The surface covered by this nanobody is a mostly helical patch on a response regulator receiver protein from Alphaproteobacteria. It has a hydrophobic centre, a rim of charged side chains and a short stretch of loop along one edge.

Target: MRLERLAYVDDDPDIREIARFALVELGGLDVRCWSGGAAFLAAAHDAWMPQMVLLDLGMPGLSGAEVVAAMRRDPTLRTVPVLVLTAVPDPARAVEGLGGVAGWLAKPFDPLRLAAAVRAVWVGREAQ

Starting binder: QVQLVESGGGLVQAGGSLRLSCAASGSINDRRVTGWYRQAPGKQRELVAAIFKFGFTLYADSVKGRFTISRDNAKNTVYLQMNSLKPGDTAVYYCNLFRTVNNIDEQYWGQGTQVTVSS

Co-folded model of the target and the binder:
Amino acid sequence: MRLERLAYVDDDPDIREIARFALVELGGLDVRCWSGGAAFLAAAHDAWMPQMVLLDLGMPGLSGAEVVAAMRRDPTLRTVPVLVLTAVPDPARAVEGLGGVAGWLAKPFDPLRLAAAVRAVWVGREAQ
Amino acid sequence: QVQLVESGGGLVQAGGSLRLSCAASGSINDRRVTGWYRQAPGKQRELVAAIFKFGFTLYADSVKGRFTISRDNAKNTVYLQMNSLKPGDTAVYYCNLFRTVNNIDEQYWGQGTQVTVSS
């Protein structure tokens, strides 16, 4: 199945604008953005269901770990893959214990290459 | 509805310069990305440069250091200064405005302006 619908969760409005341009305009994806984990989790997701979530770990309020844990407890969201955005020196350690995320991407990201990187993760998960 | 009008294209010798202008009119809001794309015959349209409302800019690798995108907010006009032009820059250049209103993405395109760089 082709990746089409992508949720992007990040509290920085300028970074959300860059990501939307990169993913929608340059990447051709159908993207919806949330300014935080709580807003994302509170959304109904009945008329528009993400196939993957790009999640910033560095948000105030609910941490990335808390968001992933809440998704795994929600029957509608529990199987949705999460791709983590992080600036930490050891991303593998940072994502350890997050409940089986699909992978991570470094911040800062290159807007010209973001959509391709996201699609590469999506295709890699199809191999199972 | 937004209308975009490009100007400034033309014929120039390799090594020369041109400045393209993109004037926007209509229903314009503060959250927008304005960019320049180009399409040569038989090729896919490609991003050349983009400028965000907050000032962040992007450039294709092929034009970095030679092209500069800028904006005059008072005139709702975005410029592309093209220096050190090469024959490979020959294309129709299109202005594009990208924005999101209530989670709906909108794109507007100009008519295009021809740039021809002779050897």

Nothing here was measured: all structures and effects on binding are predictions. Numbering is sequential along each chain and follows no antibody scheme.

The target's Ile18 and Phe21 formed the centre, flanked by Asp14, Glu17, Arg20 and Glu25, with Pro111 and Leu112 in the loop. The starting binder, our first working design, covered this patch with all three CDRs and part of its framework.

## Variant 1: R32W and V33Y

In the binder's CDR1, Arg32 only grazed target Glu17, while Val33 rested against target Glu17 and Phe21. With R32W and V33Y, predicted affinity fell sharply. No reliable complex emerged; the two rings may have been too bulky, but their effects could not be separated.

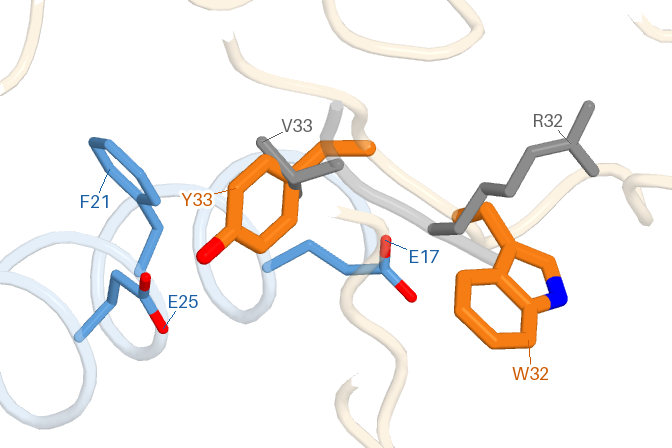
V33Y and R32W near target Glu17, Phe21 and Glu25, with old side chains gray, new ones orange and target residues blue. In every panel, a dashed line is a polar contact in that particular model; a bond that most other predictions lack is treated as absent in the text.

## Variant 2: F52N

Binder Phe52, in CDR2, lay across target Glu17, Ile18 and Phe21. Under F52N, modelled binding was far worse. The binder could not be placed with confidence, plausibly because a small amide cannot cover that hydrophobic centre.

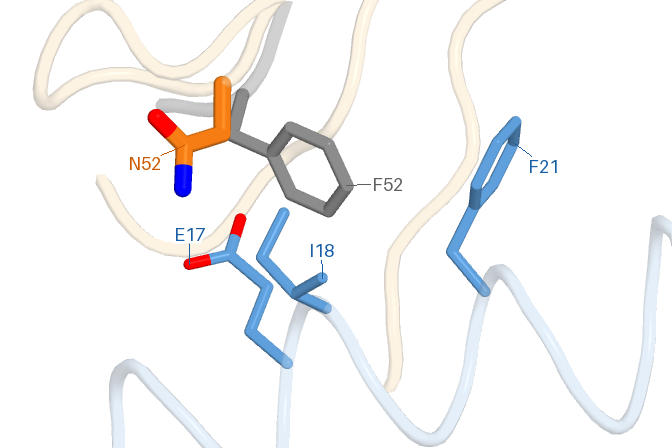
F52N beside target Glu17, Ile18 and Phe21.

## Variant 3: F98Y

Binder Phe98, in CDR3, touched target Arg20, Phe21, Val24 and Glu25. The F98Y substitution reduced predicted affinity. Tyrosine kept only target Phe21 and Glu25, and binder Gln107 lost its hydrogen bond to the latter. Accommodating the hydroxyl probably shifted the ring.

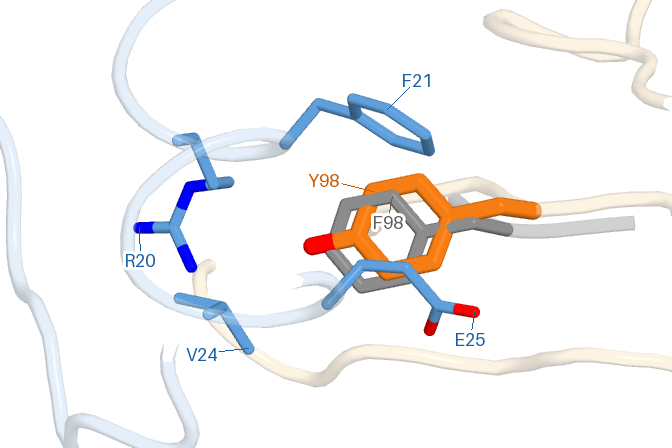
F98Y among target Arg20, Phe21, Val24 and Glu25.

## Variant 4: F52L and F56G

This variant changed the binder's central Phe52 along with Phe56, which bridged target Ile18 and Pro111. With both mutations, computed affinity dropped steeply. There was no trustworthy pose, though removing two CDR2 rings presumably sacrificed much hydrophobic burial.

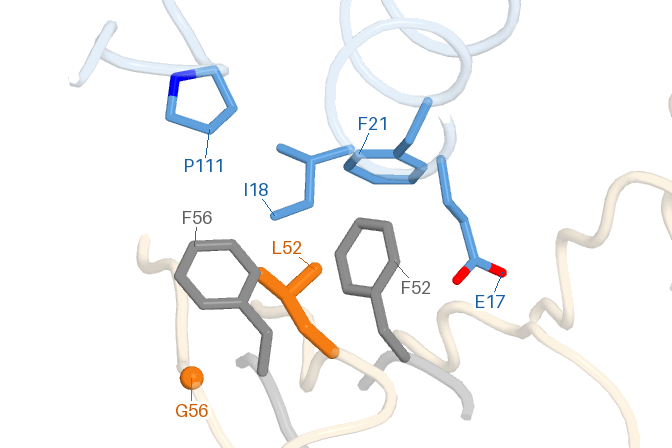
F52L and F56G with target Glu17, Ile18, Phe21 and Pro111.

## Variant 5: A50I and N96K

Binder Ala50 in CDR2 sat against target Phe21, and binder Asn96 in CDR3 hydrogen-bonded to target Glu25. Under A50I and N96K, predicted binding was much worse. Lysine could in principle pair with the glutamate, but no dependable structure showed what either mutation did.

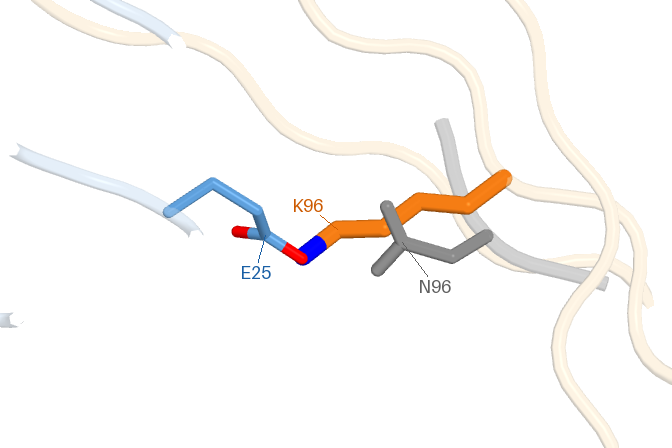
N96K near target Glu25.

## Variant 6: F52Y

Here the binder's ring over target Glu17, Ile18 and Phe21 acquired a hydroxyl. The F52Y substitution greatly reduced expected affinity. The binding mode became uncertain, suggesting a snug site with no room for an extra polar group.

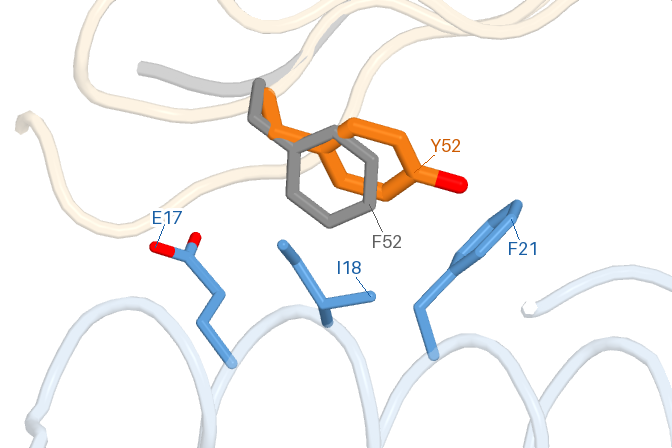
F52Y, laid onto the earlier design's pose, with target Glu17, Ile18 and Phe21.

## Variant 7: F56Y and D105L

Binder Phe56 contacted target Ile18 and Pro111, while CDR3's Asp105 formed a salt bridge with target Arg20 and touched target Val24. With F56Y and D105L, predicted affinity stayed about where it was. Both replacements kept the packing, but target Arg20 lost the bridge and its hydrogen bond with binder Thr100. Those links may have been worth little, or the mutations offset each other. Neither was kept.

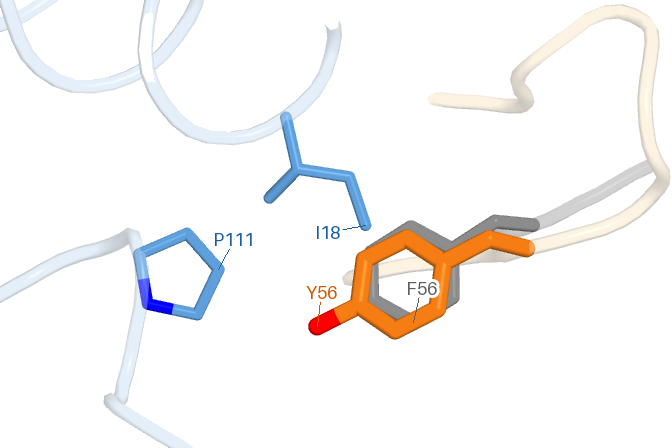
F56Y against target Ile18 and Pro111.

## Variant 8: L58I and N103D

Binder Leu58 in CDR2 met target Phe21 and Pro111, whereas Asn103 in CDR3 scarcely reached target Arg20. Under L58I and N103D, modelled binding was better, and this became the working design. Binder Ile58 added target Leu112 to its contacts, although binder Gln107 lost its bond to target Glu25. Binder Asp103 remained at the fringe of the arginine. Either better loop packing or longer-range charge attraction could explain the gain.

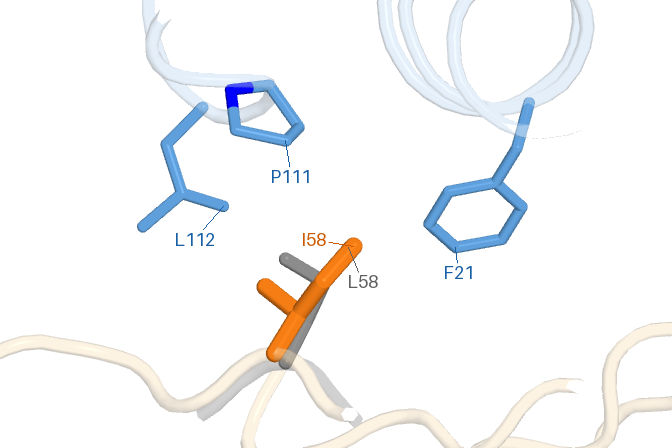
L58I with target Phe21, Pro111 and Leu112.

## Variant 9: R32W and F52W

Tryptophan replaced both the binder's peripheral Arg32 and its Phe52, which covered target Glu17, Ile18 and Phe21. The pair reduced predicted affinity severely. Binder Trp32 found no stable partner, Trp52 missed target Glu17, and contacts elsewhere with target Val24, Glu25 and Leu112 disappeared. The larger central ring may have unseated the binder.

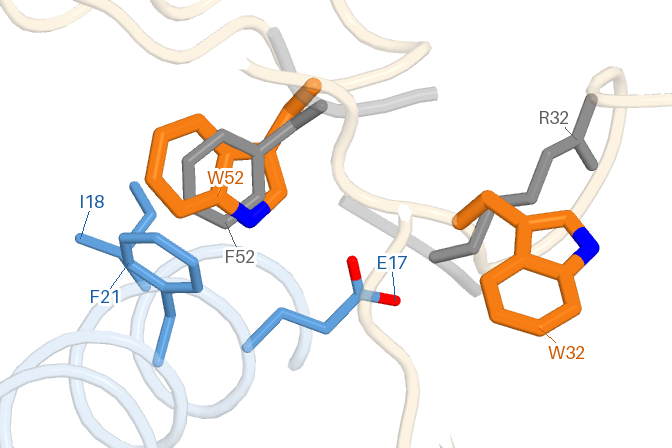
F52W and R32W near target Glu17, Ile18 and Phe21.

## Variant 10: R31D and F52L

Binder Arg31 in CDR1 formed salt bridges with target Asp14 and Glu17, beside the patch under binder Phe52. With R31D and F52L, computed affinity fell a long way. No convincing complex was obtained; charge repulsion and loss of the ring were both plausible causes.

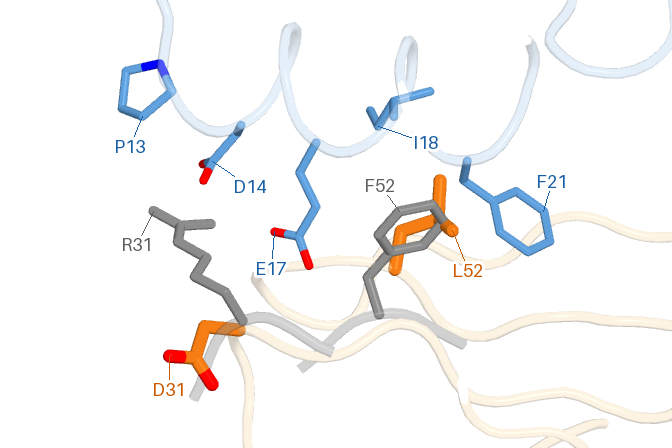
F52L and R31D, laid onto the earlier design's pose, with target Pro13, Asp14, Glu17, Ile18 and Phe21.

## Variant 11: N96Q

Binder Asn96 offered a hydrogen bond to target Glu25. Under N96Q, predicted binding was essentially unaffected. The longer amide made the same bond, which probably explains the tolerance. The working design retained asparagine.

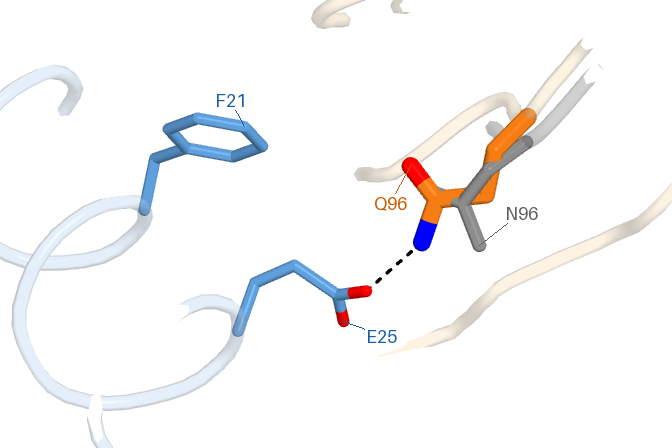
N96Q beside target Phe21 and Glu25.

## Variant 12: F98Y

In the updated working design, binder Phe98 still spanned target Arg20, Phe21, Val24 and Glu25. The F98Y substitution again reduced modelled affinity. The ring lost target Arg20 and Val24 as before, and this time binder Asn96 lost its bond to target Glu25, reinforcing the impression that the hydroxyl fitted poorly.

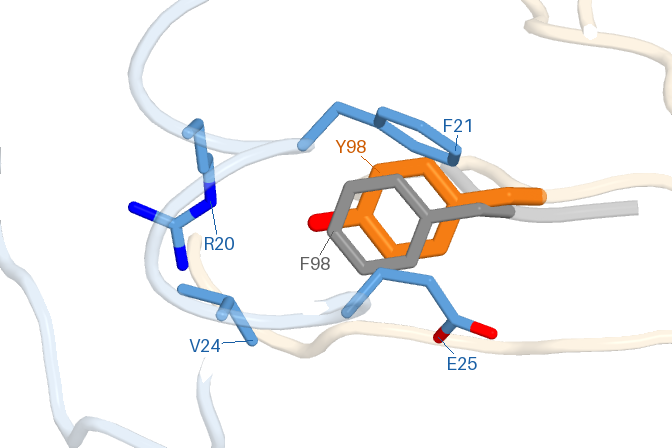
F98Y against target Arg20, Phe21, Val24 and Glu25.

## Variant 13: F54N

Binder Phe54 in CDR2 leaned on target Asp14, Glu17 and Ile18. With F54N, predicted affinity rose substantially, and the mutation joined the working design. Asparagine touched only target Asp14. Binder Arg31 gained packing and a backbone hydrogen bond at target Pro13, and binder Val33 gained target Glu17, though the contact with target Leu112 lapsed. A small polar residue probably suited this acidic rim and let CDR1 settle closer.

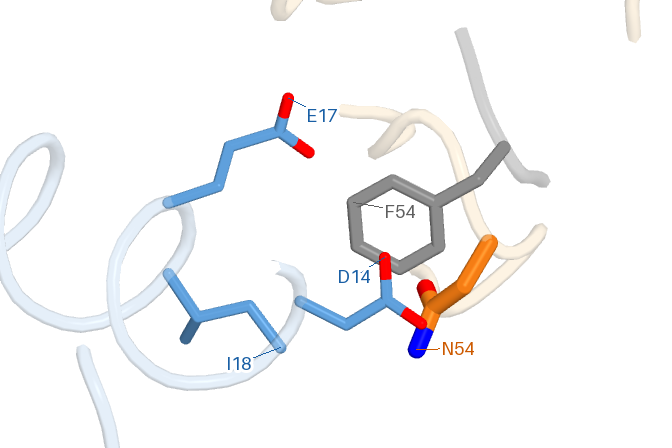
F54N near target Asp14, Glu17 and Ile18.

## Variant 14: F98K and D105I

Binder Phe98 and Asp105 both engaged target Arg20 and Val24, with the ring also covering target Phe21 and Glu25. Under F98K and D105I, expected binding was far worse. Lysine kept only target Glu25, isoleucine made no lasting contact, and CDR1 loosened from target Pro13 and Glu17. Since an earlier variant tolerated losing the aspartate, the missing ring was the likelier cause, though this was not isolated.

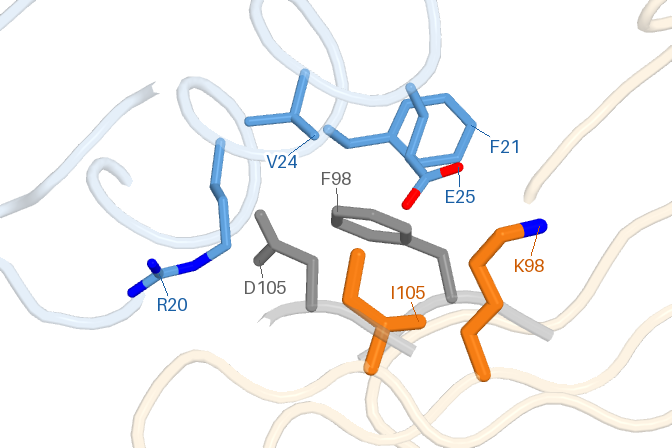
F98K and D105I with target Arg20, Phe21, Val24 and Glu25.

## Variant 15: K53S and Q107R

Binder Lys53 in CDR2 hydrogen-bonded through its backbone to target Glu17, and Gln107 in CDR3 was by now bonded to target Glu25 again. The K53S and Q107R substitutions enhanced predicted affinity, and both entered the working design. Serine kept the backbone bond and added another to target Glu17, while arginine lay against target Glu25 in a salt bridge. Together these apparently outweighed the loss of binder Tyr37's bond to that glutamate and some packing against target Phe21 and Val24.

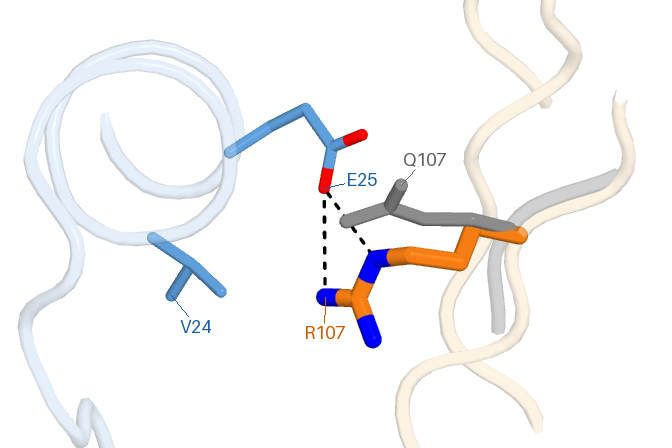
Q107R beside target Val24 and Glu25.

## Variant 16: N54Y and I58W

Binder Asn54 touched target Asp14, and binder Ile58 touched target Pro111. With N54Y and I58W, computed affinity fell heavily. Tyrosine added target Ile18 and tryptophan added target Leu112, so the contacts did not explain the loss. Restoring a ring at position 54 may have undone the earlier gain.

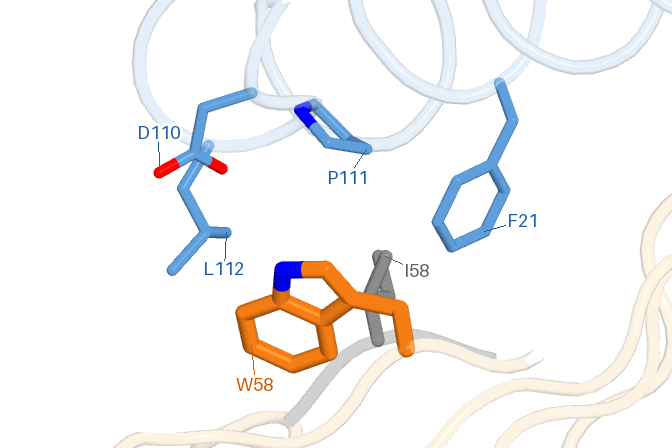
I58W among target Phe21, Asp110, Pro111 and Leu112.

## Variant 17: R31Y and F98Y

Binder Arg31 engaged target Pro13, Asp14 and Glu17, while binder Phe98 held its usual site around target Phe21. Under R31Y and F98Y, predicted binding was much worse. Binder Tyr31 had no persistent partner, and Tyr98 again lost target Arg20 and Val24. Target Glu17 paired with binder Arg32 but lost binder Val33 and Ser53. Removing the arginine probably compounded the cost of F98Y.

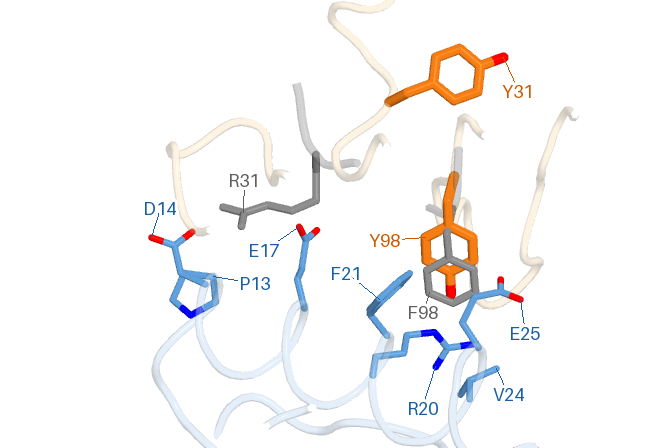
F98Y and R31Y with target Pro13, Asp14, Glu17, Arg20, Phe21, Val24 and Glu25.

## Variant 18: A50E

Binder Ala50 abutted target Phe21. The A50E substitution was roughly neutral for modelled affinity and was not kept. Glutamate preserved that contact, perhaps through its methylenes, while binder Phe56 gained target Pro111 and binder Phe98 lost target Val24.

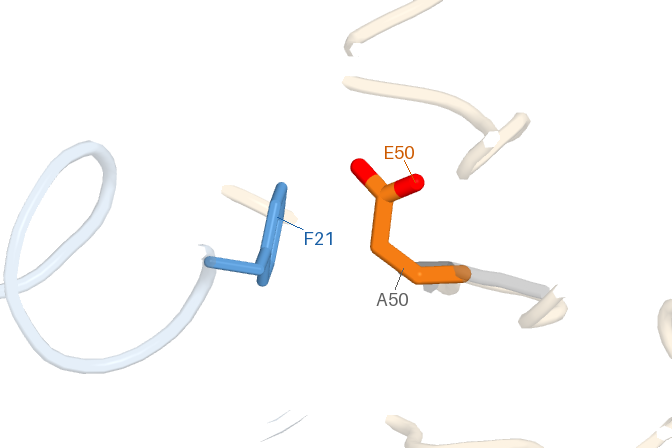
A50E against target Phe21.

## What this target wants

The best design carried K53S, F54N, L58I, N103D and Q107R. It was predicted to bind far better than the start, with a confidently modelled interface.

Final binder: QVQLVESGGGLVQAGGSLRLSCAASGSINDRRVTGWYRQAPGKQRELVAAIFSNGFTIYADSVKGRFTISRDNAKNTVYLQMNSLKPGDTAVYYCNLFRTVNDIDERYWGQGTQVTVSS

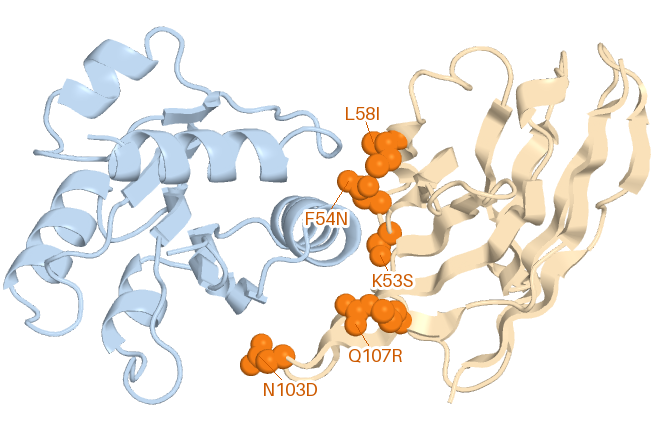
The final complex, with the target pale blue, the binder pale orange and side chains that differ from the start as orange spheres.

The predictions favored phenylalanine at binder positions 52 and 98, both against target Phe21, supported by the binder's Val33, Leu47, Phe56 and Ile58. At the acidic rim they favored polar and basic binder residues: Arg31 against target Asp14 and Glu17, Ser53 at target Glu17, Arg107 at target Glu25 and, most clearly, a small Asn54 beside target Asp14. Binder Thr100 and Asp105 engaged target Arg20, although those links seemed dispensable.

The predictions argued against replacing either central phenylalanine, even with tyrosine, and against a ring at position 54. On weaker evidence from paired mutations, they also discouraged removing binder Arg31 or adding bulky aromatics at positions 32, 33 and 58. Overall, they favored a close hydrophobic fit at the centre and complementary polar chemistry around it over simply touching more of the target.